# Mutating a nanobody against a bacterial polyhydroxyalkanoic acid synthase

Target sequence, possibly a single domain of the synthase: MSEPVTVDIPHKLGKAEARRRVEQGFGKLADFIPGGSVTQHAWTGDSLSFTVEGMGQRIAARLDIAEDKVHAVVDLPPFLALFADKIRGKLAKEGPRLLE

Starting nanobody: EVQLVESGGGLVQPGGSLRLSCAASGFTFEEIPMSWVRQAPGKGLEWVATISDDGSRADYVDSVKGRFTISRDNAKKSLYLQMNSLRAEDTAVYYCAAFVWDENDPGRQKMYRGQGTLVTVSS

Structure prediction before any mutation:
């Protein structure tokens, strides 16, 4: 069973404002892949699913919006798999800044 | 000033072998996973392989698994790619690359690479 990277990104915005900021800002996750771009996204309720592609690789991600956090689930492409713990830490540390 | 200098490219027949080398300086090489990426004529960059900072784990794009081996020597600040059973589709400029998070934009990953070394596999 595969195990994607999961991160809780805390916030004090409440669900509605966090959802708005995620909608405006989720594309910055493409910066984890040099030359990467978001190729699709879709909302299902309070969850945003999206795909980033670059250098022949794909990241599939989901952001679940809650009142006090954004729960991120990220399937890393092979060239980022060795960075999984750093990515988890970076998202946890810098995630609030991106939402604020 | 990060410097990455690739060497070892050349012309080789299908089924042949080459060994690429990369000399690194200007950063703490042994603390960073290292990668090879390549660019075929008329194509974008393609990730080829990555090796962990201590060399204990490596990952490869499916098209080269079983044929290419990435390795590193942290004492010599060097990265290597052994390429066996070469095919025409392996023809590309090969780059030694480091992926580093930008401290001035912490959500952004930056790629450092050298000038590249050309590998041509003749048909």
């Amino acid at each position: 069973m595969s195990e994607p990277v999961t991160v809780d990104i805390p916030h004090k915005l409440g669900k509605a404002e966090a959802r708005r900021r995620v909608e405006q800002g989720f594309g910055k996750l493409a910066d984890f892949i040099p030359g990467g771009s978001v190729t699709q996204h879709a909302w299902t309720g309070d969850s945003l699913s999206f795909t980033v592609e670059g250098m022949g690789q794909r990241i599939a991600a989901r952001l679940d919006i809650a009142e006090d956090k954004v729960h991120a689930v990220v399937d890393l492409p092979p060239f980022l798999a060795l960075f999984a713990d750093k990515i988890r830490g970076k998202l946890a540390k810098e995630g609030p800044r991106l939402l604020e | 000033e990060v410097q990455l200098v690739e060497s070892g490219g050349g012309l080789v027949q299908p089924g042949g072998s080459l060994r690429l080398s990369c000399a690194a300086s200007g950063f703490t090489f042994e603390e960073i996973p290292m990668s090879w990426v390549r660019q075929a004529p008329g194509k974008g960059l393609e990730w080829v392989a990555t090796i962990s900072d201590d060399g204990s784990r490596a990952d490869y794009v499916d098209s080269v698994k079983g044929r290419f081996t990435i390795s590193r020597d942290n004492a010599k600040k060097s990265l290597y790619l052994q390429m066996n059973s070469l095919r025409a589709e392996d023809t590309a400029v090969y780059y030694c690359a480091a992926f580093v998070w930008d401290e001035n934009d912490p959500g952004r990953q930056k790629m450092y690479r050298g000038q590249g070394t050309l590998v041509t596999v003749s048909s």

The site combined target helices bearing Phe32, Leu82, Phe83, Lys90 and Glu94 with loops bearing Pro34, Met55 and Phe79. The nanobody set framework Trp47 against the target's Met55 and Phe79, CDR2 against its Leu82, and CDR3 across its Asp31, Phe32 and Lys90.

Structures and binding outcomes alike were predicted in silico from a modelled interface, not measured. Numbering is sequential along each chain, and "the reference" means the best design at the time. Mutated residues always belong to the nanobody.

## Trial 1: Ile51Val

Ile51Val left computed binding about the same, and the starting design remained the reference. Both side chains at this CDR2 position only grazed target Leu82.

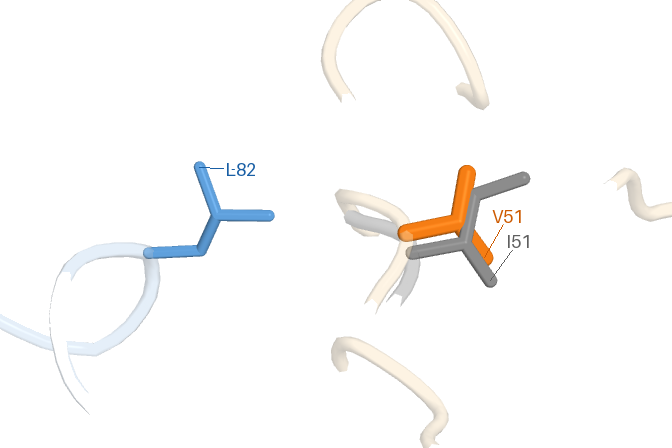
Ile51Val, with the old side chain in gray, the new one in orange and target Leu82 in blue. Here and below, any dashes link polar atoms that lie close in one sampled model; the text goes by what most predictions agree on, which may be fewer bonds.

## Trial 2: Trp101Leu

Trp101Leu scored below the reference and was dropped. In CDR3, tryptophan had rested against target Phe32, Ile87 and Lys90, whereas leucine lay against Lys86 alone. Its shape probably fitted this surface less well.

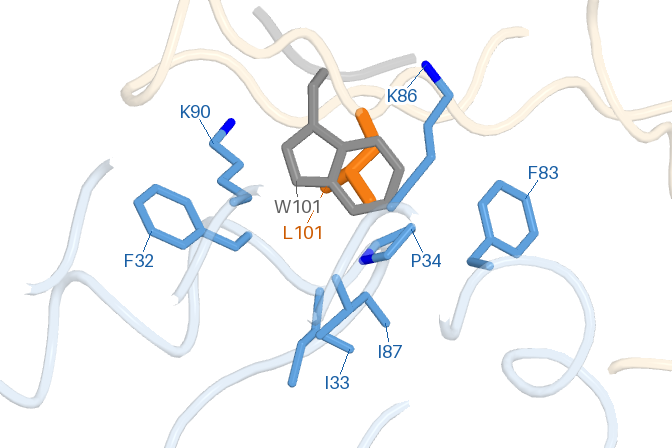
Trp101Leu among target Phe32, Lys86, Ile87 and Lys90.

## Trial 3: Ile51Tyr

Ile51Tyr made little difference to the calculation and was not kept. Binder Ser52 gained contact with target Leu82, but tyrosine itself hardly reached that residue, suggesting that position 51 was peripheral.

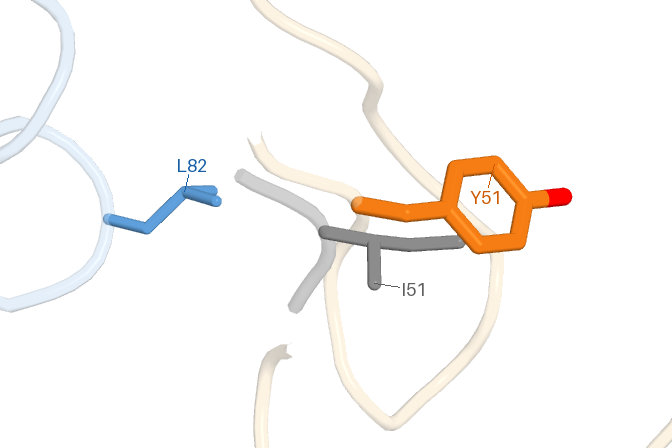
Ile51Tyr near target Leu82.

## Trial 4: Asp59Tyr

With Asp59Tyr the modelled interface improved, giving a new reference. The CDR2 aspartate had only skimmed target Pro78, Ala81 and Leu82, while tyrosine packed against the latter two. A ring plausibly suited this nonpolar patch better than a short, charged group. Contacts also shifted in CDR3, where Asp102 and Asp105 gained backbone hydrogen bonds to target Lys90.

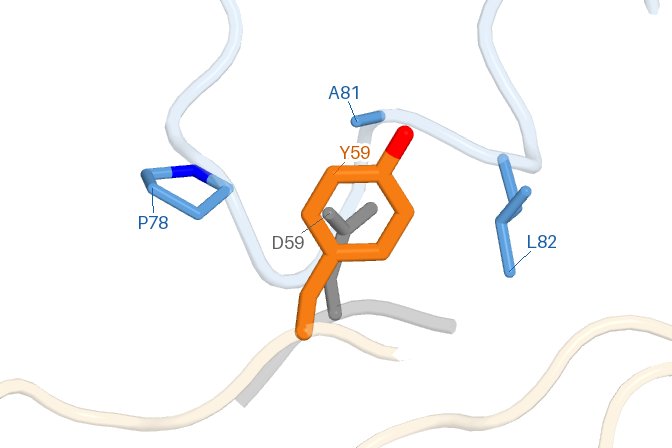
Asp59Tyr beside target Pro78, Ala81 and Leu82.

## Trial 5: Tyr59Val

Computed binding went down with Tyr59Val, so tyrosine stayed. Valine held on to target Leu82 but lost Ala81, and binder Ser52 slipped off target Leu82. The position appeared to need reach as well as nonpolar character.

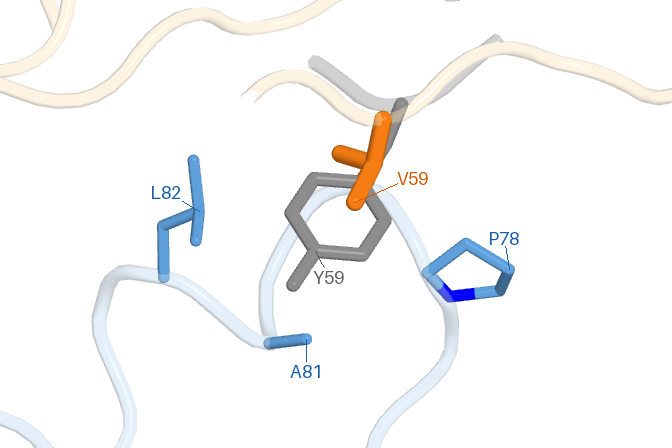
Tyr59Val with target Pro78, Ala81 and Leu82.

## Trial 6: Gly107Phe

Gly107Phe was favored by the calculation and carried forward. Glycine had left this part of CDR3 scarcely engaged. Phenylalanine settled against target Lys28, Leu29, Phe32, Glu94 and Leu98, and formed a backbone hydrogen bond with Phe32. Filling this space between helices probably outweighed losing the hydrogen bonds to target Lys90.

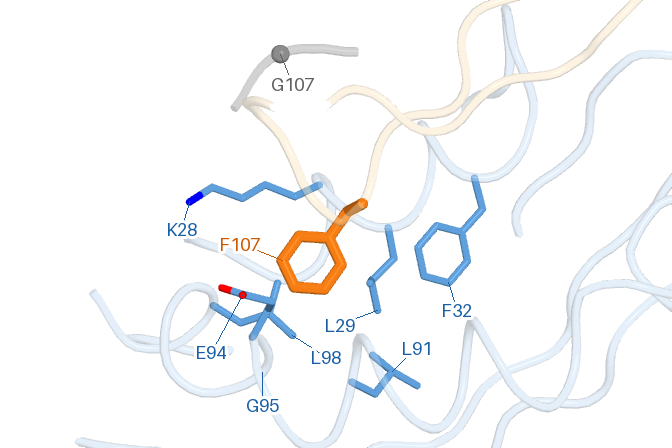
Gly107Phe among target Leu29, Phe32, Glu94 and Leu98, with the old binder laid onto the new pose.

## Trial 7: Trp101Phe and Gln109Leu

Together, Trp101Phe and Gln109Leu scored above the reference, and both were adopted. The smaller ring at 101 retained target Phe32, Lys86 and Lys90 but gave up Ile87. Leucine at 109, also in CDR3, preserved the backbone hydrogen bond with target Asp31 and traded glutamine's hydrogen bond to Phe32 for packing against Phe32 and Phe79. That nonpolar contact may have helped, though neither mutation was tested alone.

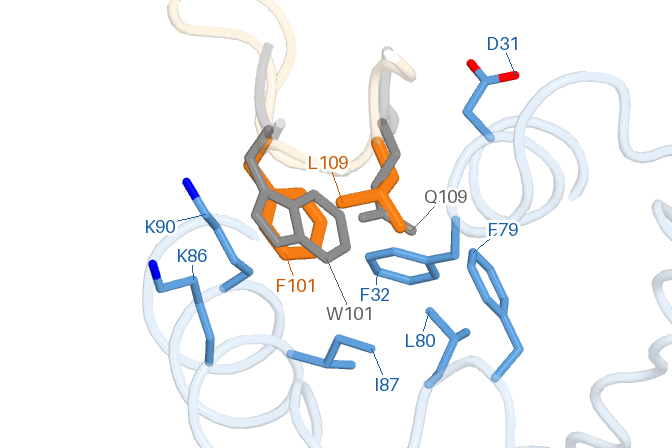
Trp101Phe and Gln109Leu with target Asp31, Phe32, Phe79, Lys86 and Lys90.

## Trial 8: Phe101Trp and Asn104Asp

Phe101Trp with Asn104Asp scored about level with the reference, which stood. Tryptophan added target Phe83 and Ile87, while CDR3 position 104 remained at the fringe of target Arg97. Even with a new salt bridge from binder Asp105 to target Lys28, more contacts brought no net gain.

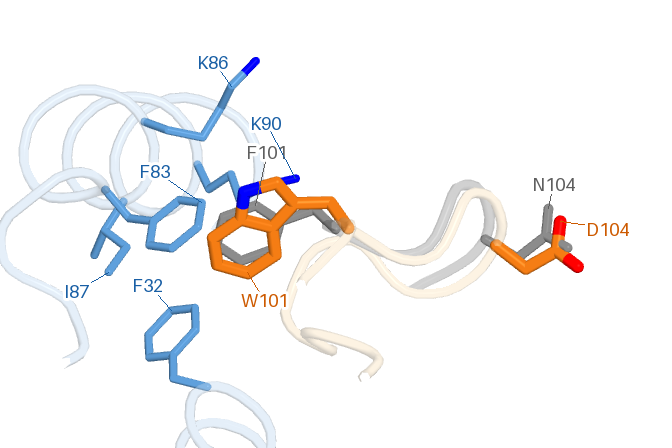
Phe101Trp and Asn104Asp, shown with target Phe32, Phe83, Ile87 and Lys90.

## Trial 9: Tyr59Phe and Phe101Ser

The modelled interface deteriorated sharply under Tyr59Phe and Phe101Ser, and the pair was discarded. Phenylalanine at 59 still covered target Ala81 and Leu82 and added Pro78. Serine at 101 lost target Phe32 and Lys86 and hardly met Lys90, making that missing ring the likelier cause.

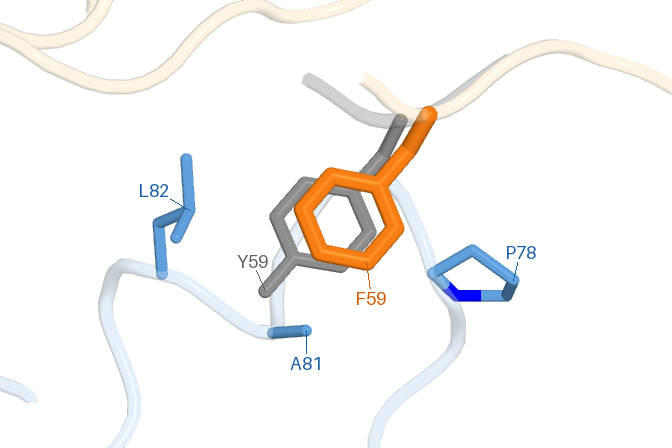
Tyr59Phe beside target Pro78, Ala81 and Leu82.

## Trial 10: Phe99Trp and Leu109Pro

The variant with Phe99Trp and Leu109Pro was expected to be a much weaker binder and was set aside. Either ring at CDR3 position 99 contacted target Pro34, Met55, Phe79 and Phe83. Proline at 109 lost target Pro34, Phe79 and the backbone hydrogen bond with Asp31. Its lack of an amide hydrogen could explain the broken bond, although crowding by tryptophan may also have hurt.

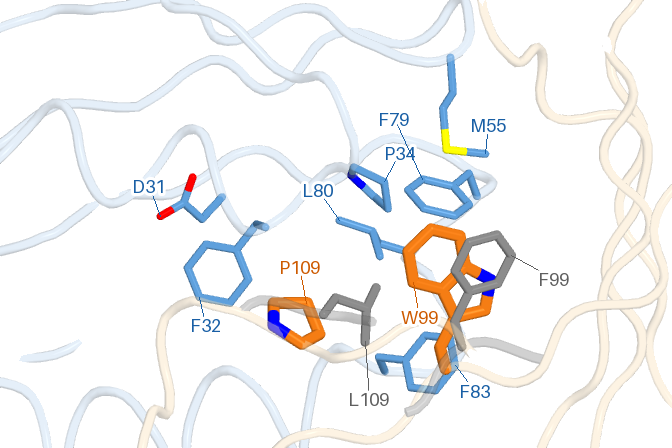
Phe99Trp and Leu109Pro among target Asp31, Phe32, Pro34, Met55 and Phe79.

## Trial 11: Phe101Trp and Lys110Arg

Computed binding held steady with Phe101Trp and Lys110Arg, and neither was retained. Tryptophan again reached target Phe83 and Ile87 without evident benefit. Both basic residues at CDR3 position 110 merely brushed target Pro34.

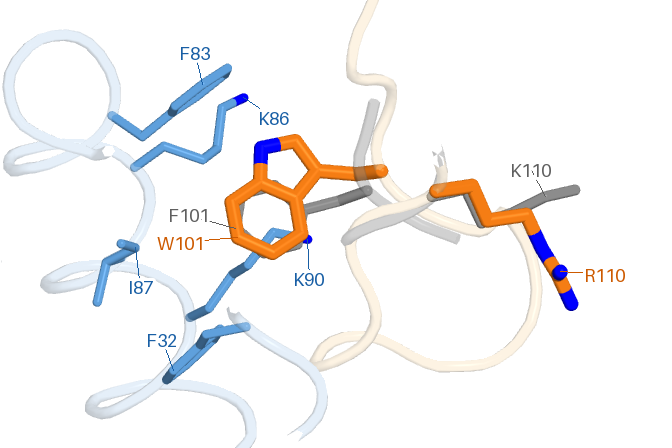
Phe101Trp and Lys110Arg, shown with target Phe32, Phe83, Ile87 and Lys90.

## Trial 12: Pro106Ala

Pro106Ala was neither favored nor disfavored, leaving the reference in place. Alanine kept the CDR3 proline's contact with target Glu94 and lost the one with Arg97, which apparently mattered little.

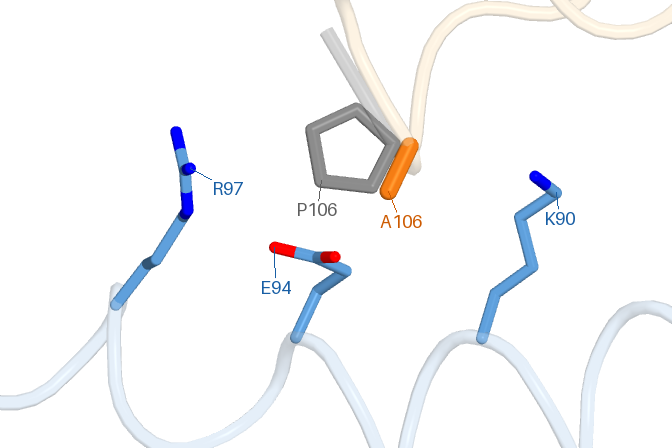
Pro106Ala near target Lys90, Glu94 and Arg97.

## Trial 13: Phe101Ile and Phe107Trp

Phe101Ile plus Phe107Trp roughly matched the reference without replacing it. Isoleucine maintained the old contacts and added target Phe83 and Ile87, so a ring at 101 seemed dispensable in this setting. Tryptophan at 107 stayed on target Leu29, Phe32 and Leu91, exchanged Glu94 and Leu98 for Lys90, and hydrogen-bonded to the backbone of Leu29 instead of Phe32.

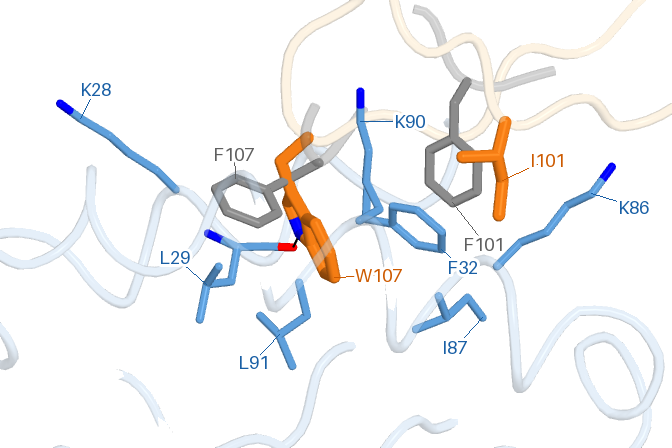
Phe101Ile and Phe107Trp among target Leu29, Phe32, Ile87, Lys90 and Leu91.

## Trial 14: Phe107Tyr

The calculation disfavored Phe107Tyr, and phenylalanine remained. Tyrosine gained target Lys28 and a hydrogen bond to the backbone of Glu94, but lost Leu91 and Leu98. Accommodating the hydroxyl probably drew the ring away from those leucines.

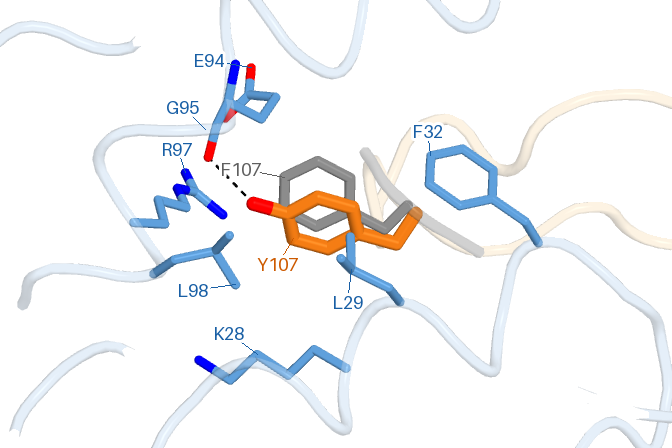
Phe107Tyr with target Lys28, Leu29, Phe32, Glu94 and Leu98.

## Trial 15: Thr50Met and Arg57Ile

Thr50Met and Arg57Ile, both in CDR2, left computed binding essentially unchanged and were not adopted. Methionine engaged target Phe79, Leu82 and Phe83 where threonine had made little contact, while isoleucine largely surrendered arginine's contact with Leu82. The effects may have cancelled, or both may have been small.

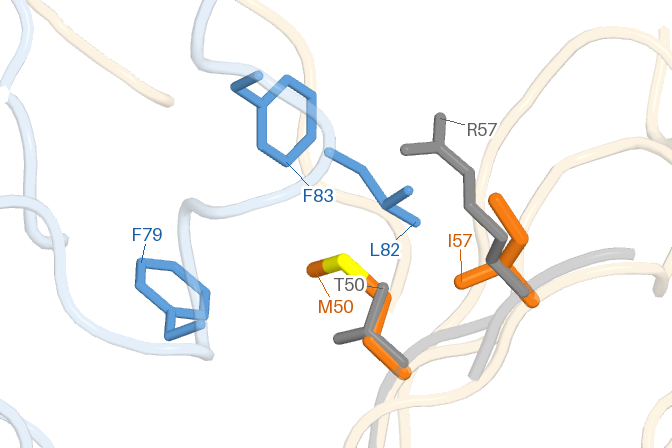
Thr50Met and Arg57Ile beside target Phe79, Leu82 and Phe83.

## Trial 16: Phe107Arg

Phe107Arg scored far below the reference and was rejected. Arginine still touched target Phe32 and Leu98, but lost Leu29, Leu91, Glu94 and the backbone hydrogen bond with Phe32. A charged group was probably costly to bury among these largely nonpolar side chains.

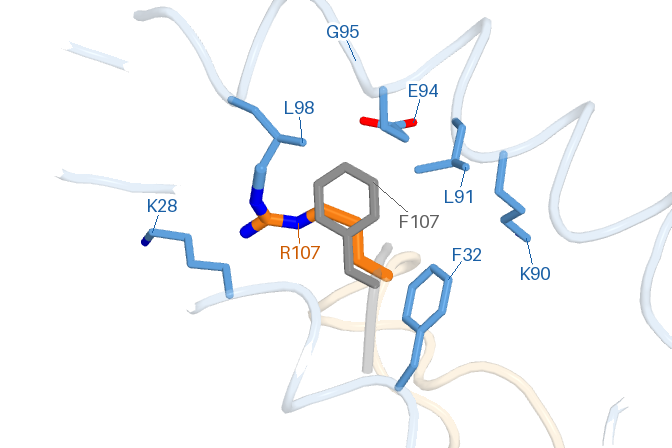
Phe107Arg among target Phe32, Leu91, Glu94 and Leu98.

## Trial 17: Pro33Ala and Pro106Gly

Pro33Ala with Pro106Gly scored much like the reference, which was retained. In CDR1, alanine nearly lost proline's contact with target Leu82. Glycine at 106 swapped packing against target Glu94 and Arg97 for a backbone hydrogen bond to Lys90. Neither proline appeared essential.

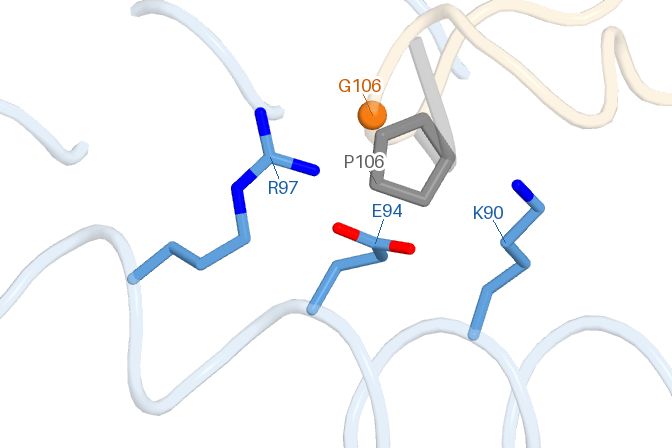
Pro106Gly near target Lys90, Glu94 and Arg97.

## Trial 18: Phe99Arg and Phe107Lys

Computed binding went down steeply with Phe99Arg and Phe107Lys, so both phenylalanines stayed. The variant could not be placed reliably on the target, leaving its contacts unknown. Plausibly, charges were poor substitutes for rings that had covered nonpolar target residues such as Met55, Phe79, Leu29 and Leu91.

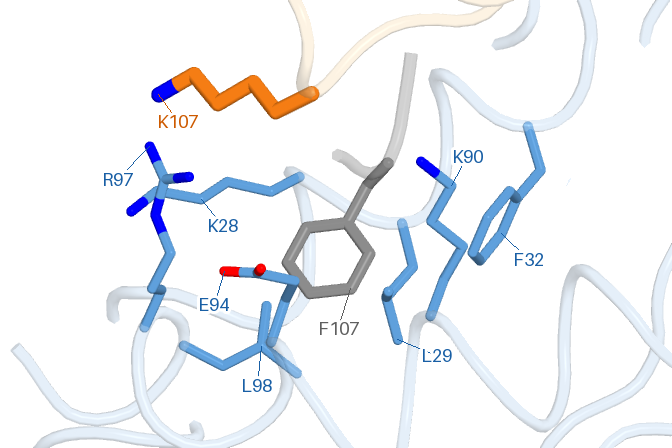
Phe107Lys with target Leu29, Phe32, Glu94 and Leu98, the variant laid onto the earlier design's pose.

## Trial 19: Phe107Leu and Met111Leu

The design carrying Phe107Leu and Met111Leu was expected to bind about as well as the reference and was not taken forward. Leucine at 107 kept target Phe32 and Glu94 and gained Lys28 and Lys90, but lost the target leucines and the backbone hydrogen bond. CDR3 position 111 still rested on target Pro34. A new salt bridge between binder Asp105 and target Lys28 may have offset the losses.

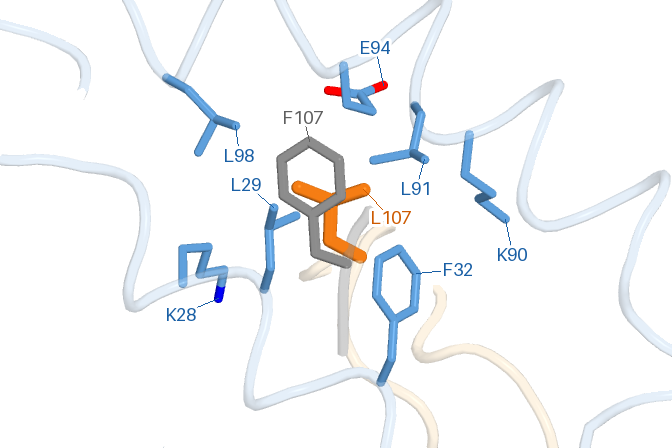
Phe107Leu among target Lys28, Phe32, Lys90 and Glu94.

## The final design

The best design came from trial 7 and carried Asp59Tyr, Trp101Phe, Gly107Phe and Gln109Leu. It scored far above the start, and its interface was predicted with confidence.

Final nanobody: EVQLVESGGGLVQPGGSLRLSCAASGFTFEEIPMSWVRQAPGKGLEWVATISDDGSRAYYVDSVKGRFTISRDNAKKSLYLQMNSLRAEDTAVYYCAAFVFDENDPFRLKMYRGQGTLVTVSS

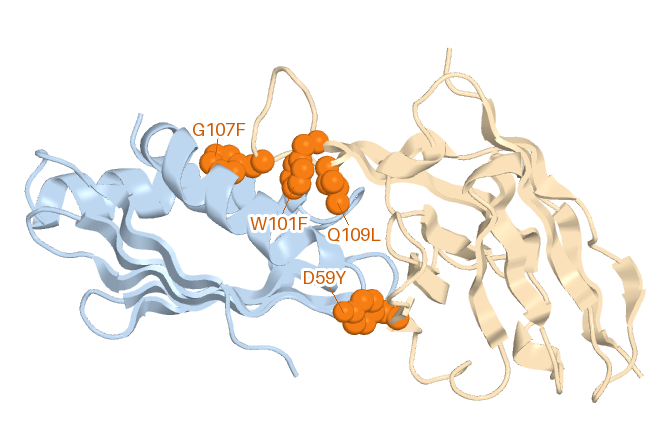
The final complex, with the target in pale blue, the binder in pale orange and the side chains that differ from the start as orange spheres.

## What this target wants from a binder

The predictions favored nonpolar bulk at a few binder positions. Phenylalanine at 107 spanned target Leu29, Phe32, Leu91 and Leu98, with tryptophan and leucine tolerated there in paired mutations. At 59, tyrosine covered target Ala81 and Leu82 better than aspartate or valine did.

Position 101 suited a large hydrophobic side chain reaching target Phe32 and Lys90: phenylalanine, tryptophan or, in one pairing, isoleucine. Leucine at 109 combined nonpolar packing with a backbone hydrogen bond to target Asp31. Binder Trp47 and Phe99 covered target Met55 and Phe79, although their individual contributions were not tested.

The calculations argued against a hydroxyl or positive charge at 107 and against leucine at 101. Serine at 101, proline at 109, and arginine or tryptophan at 99 were also suspect, each having appeared only in a strongly disfavored pair. Mutations at the margins, such as 51, 104, 106 and 110, offered no evident gain in predicted binding.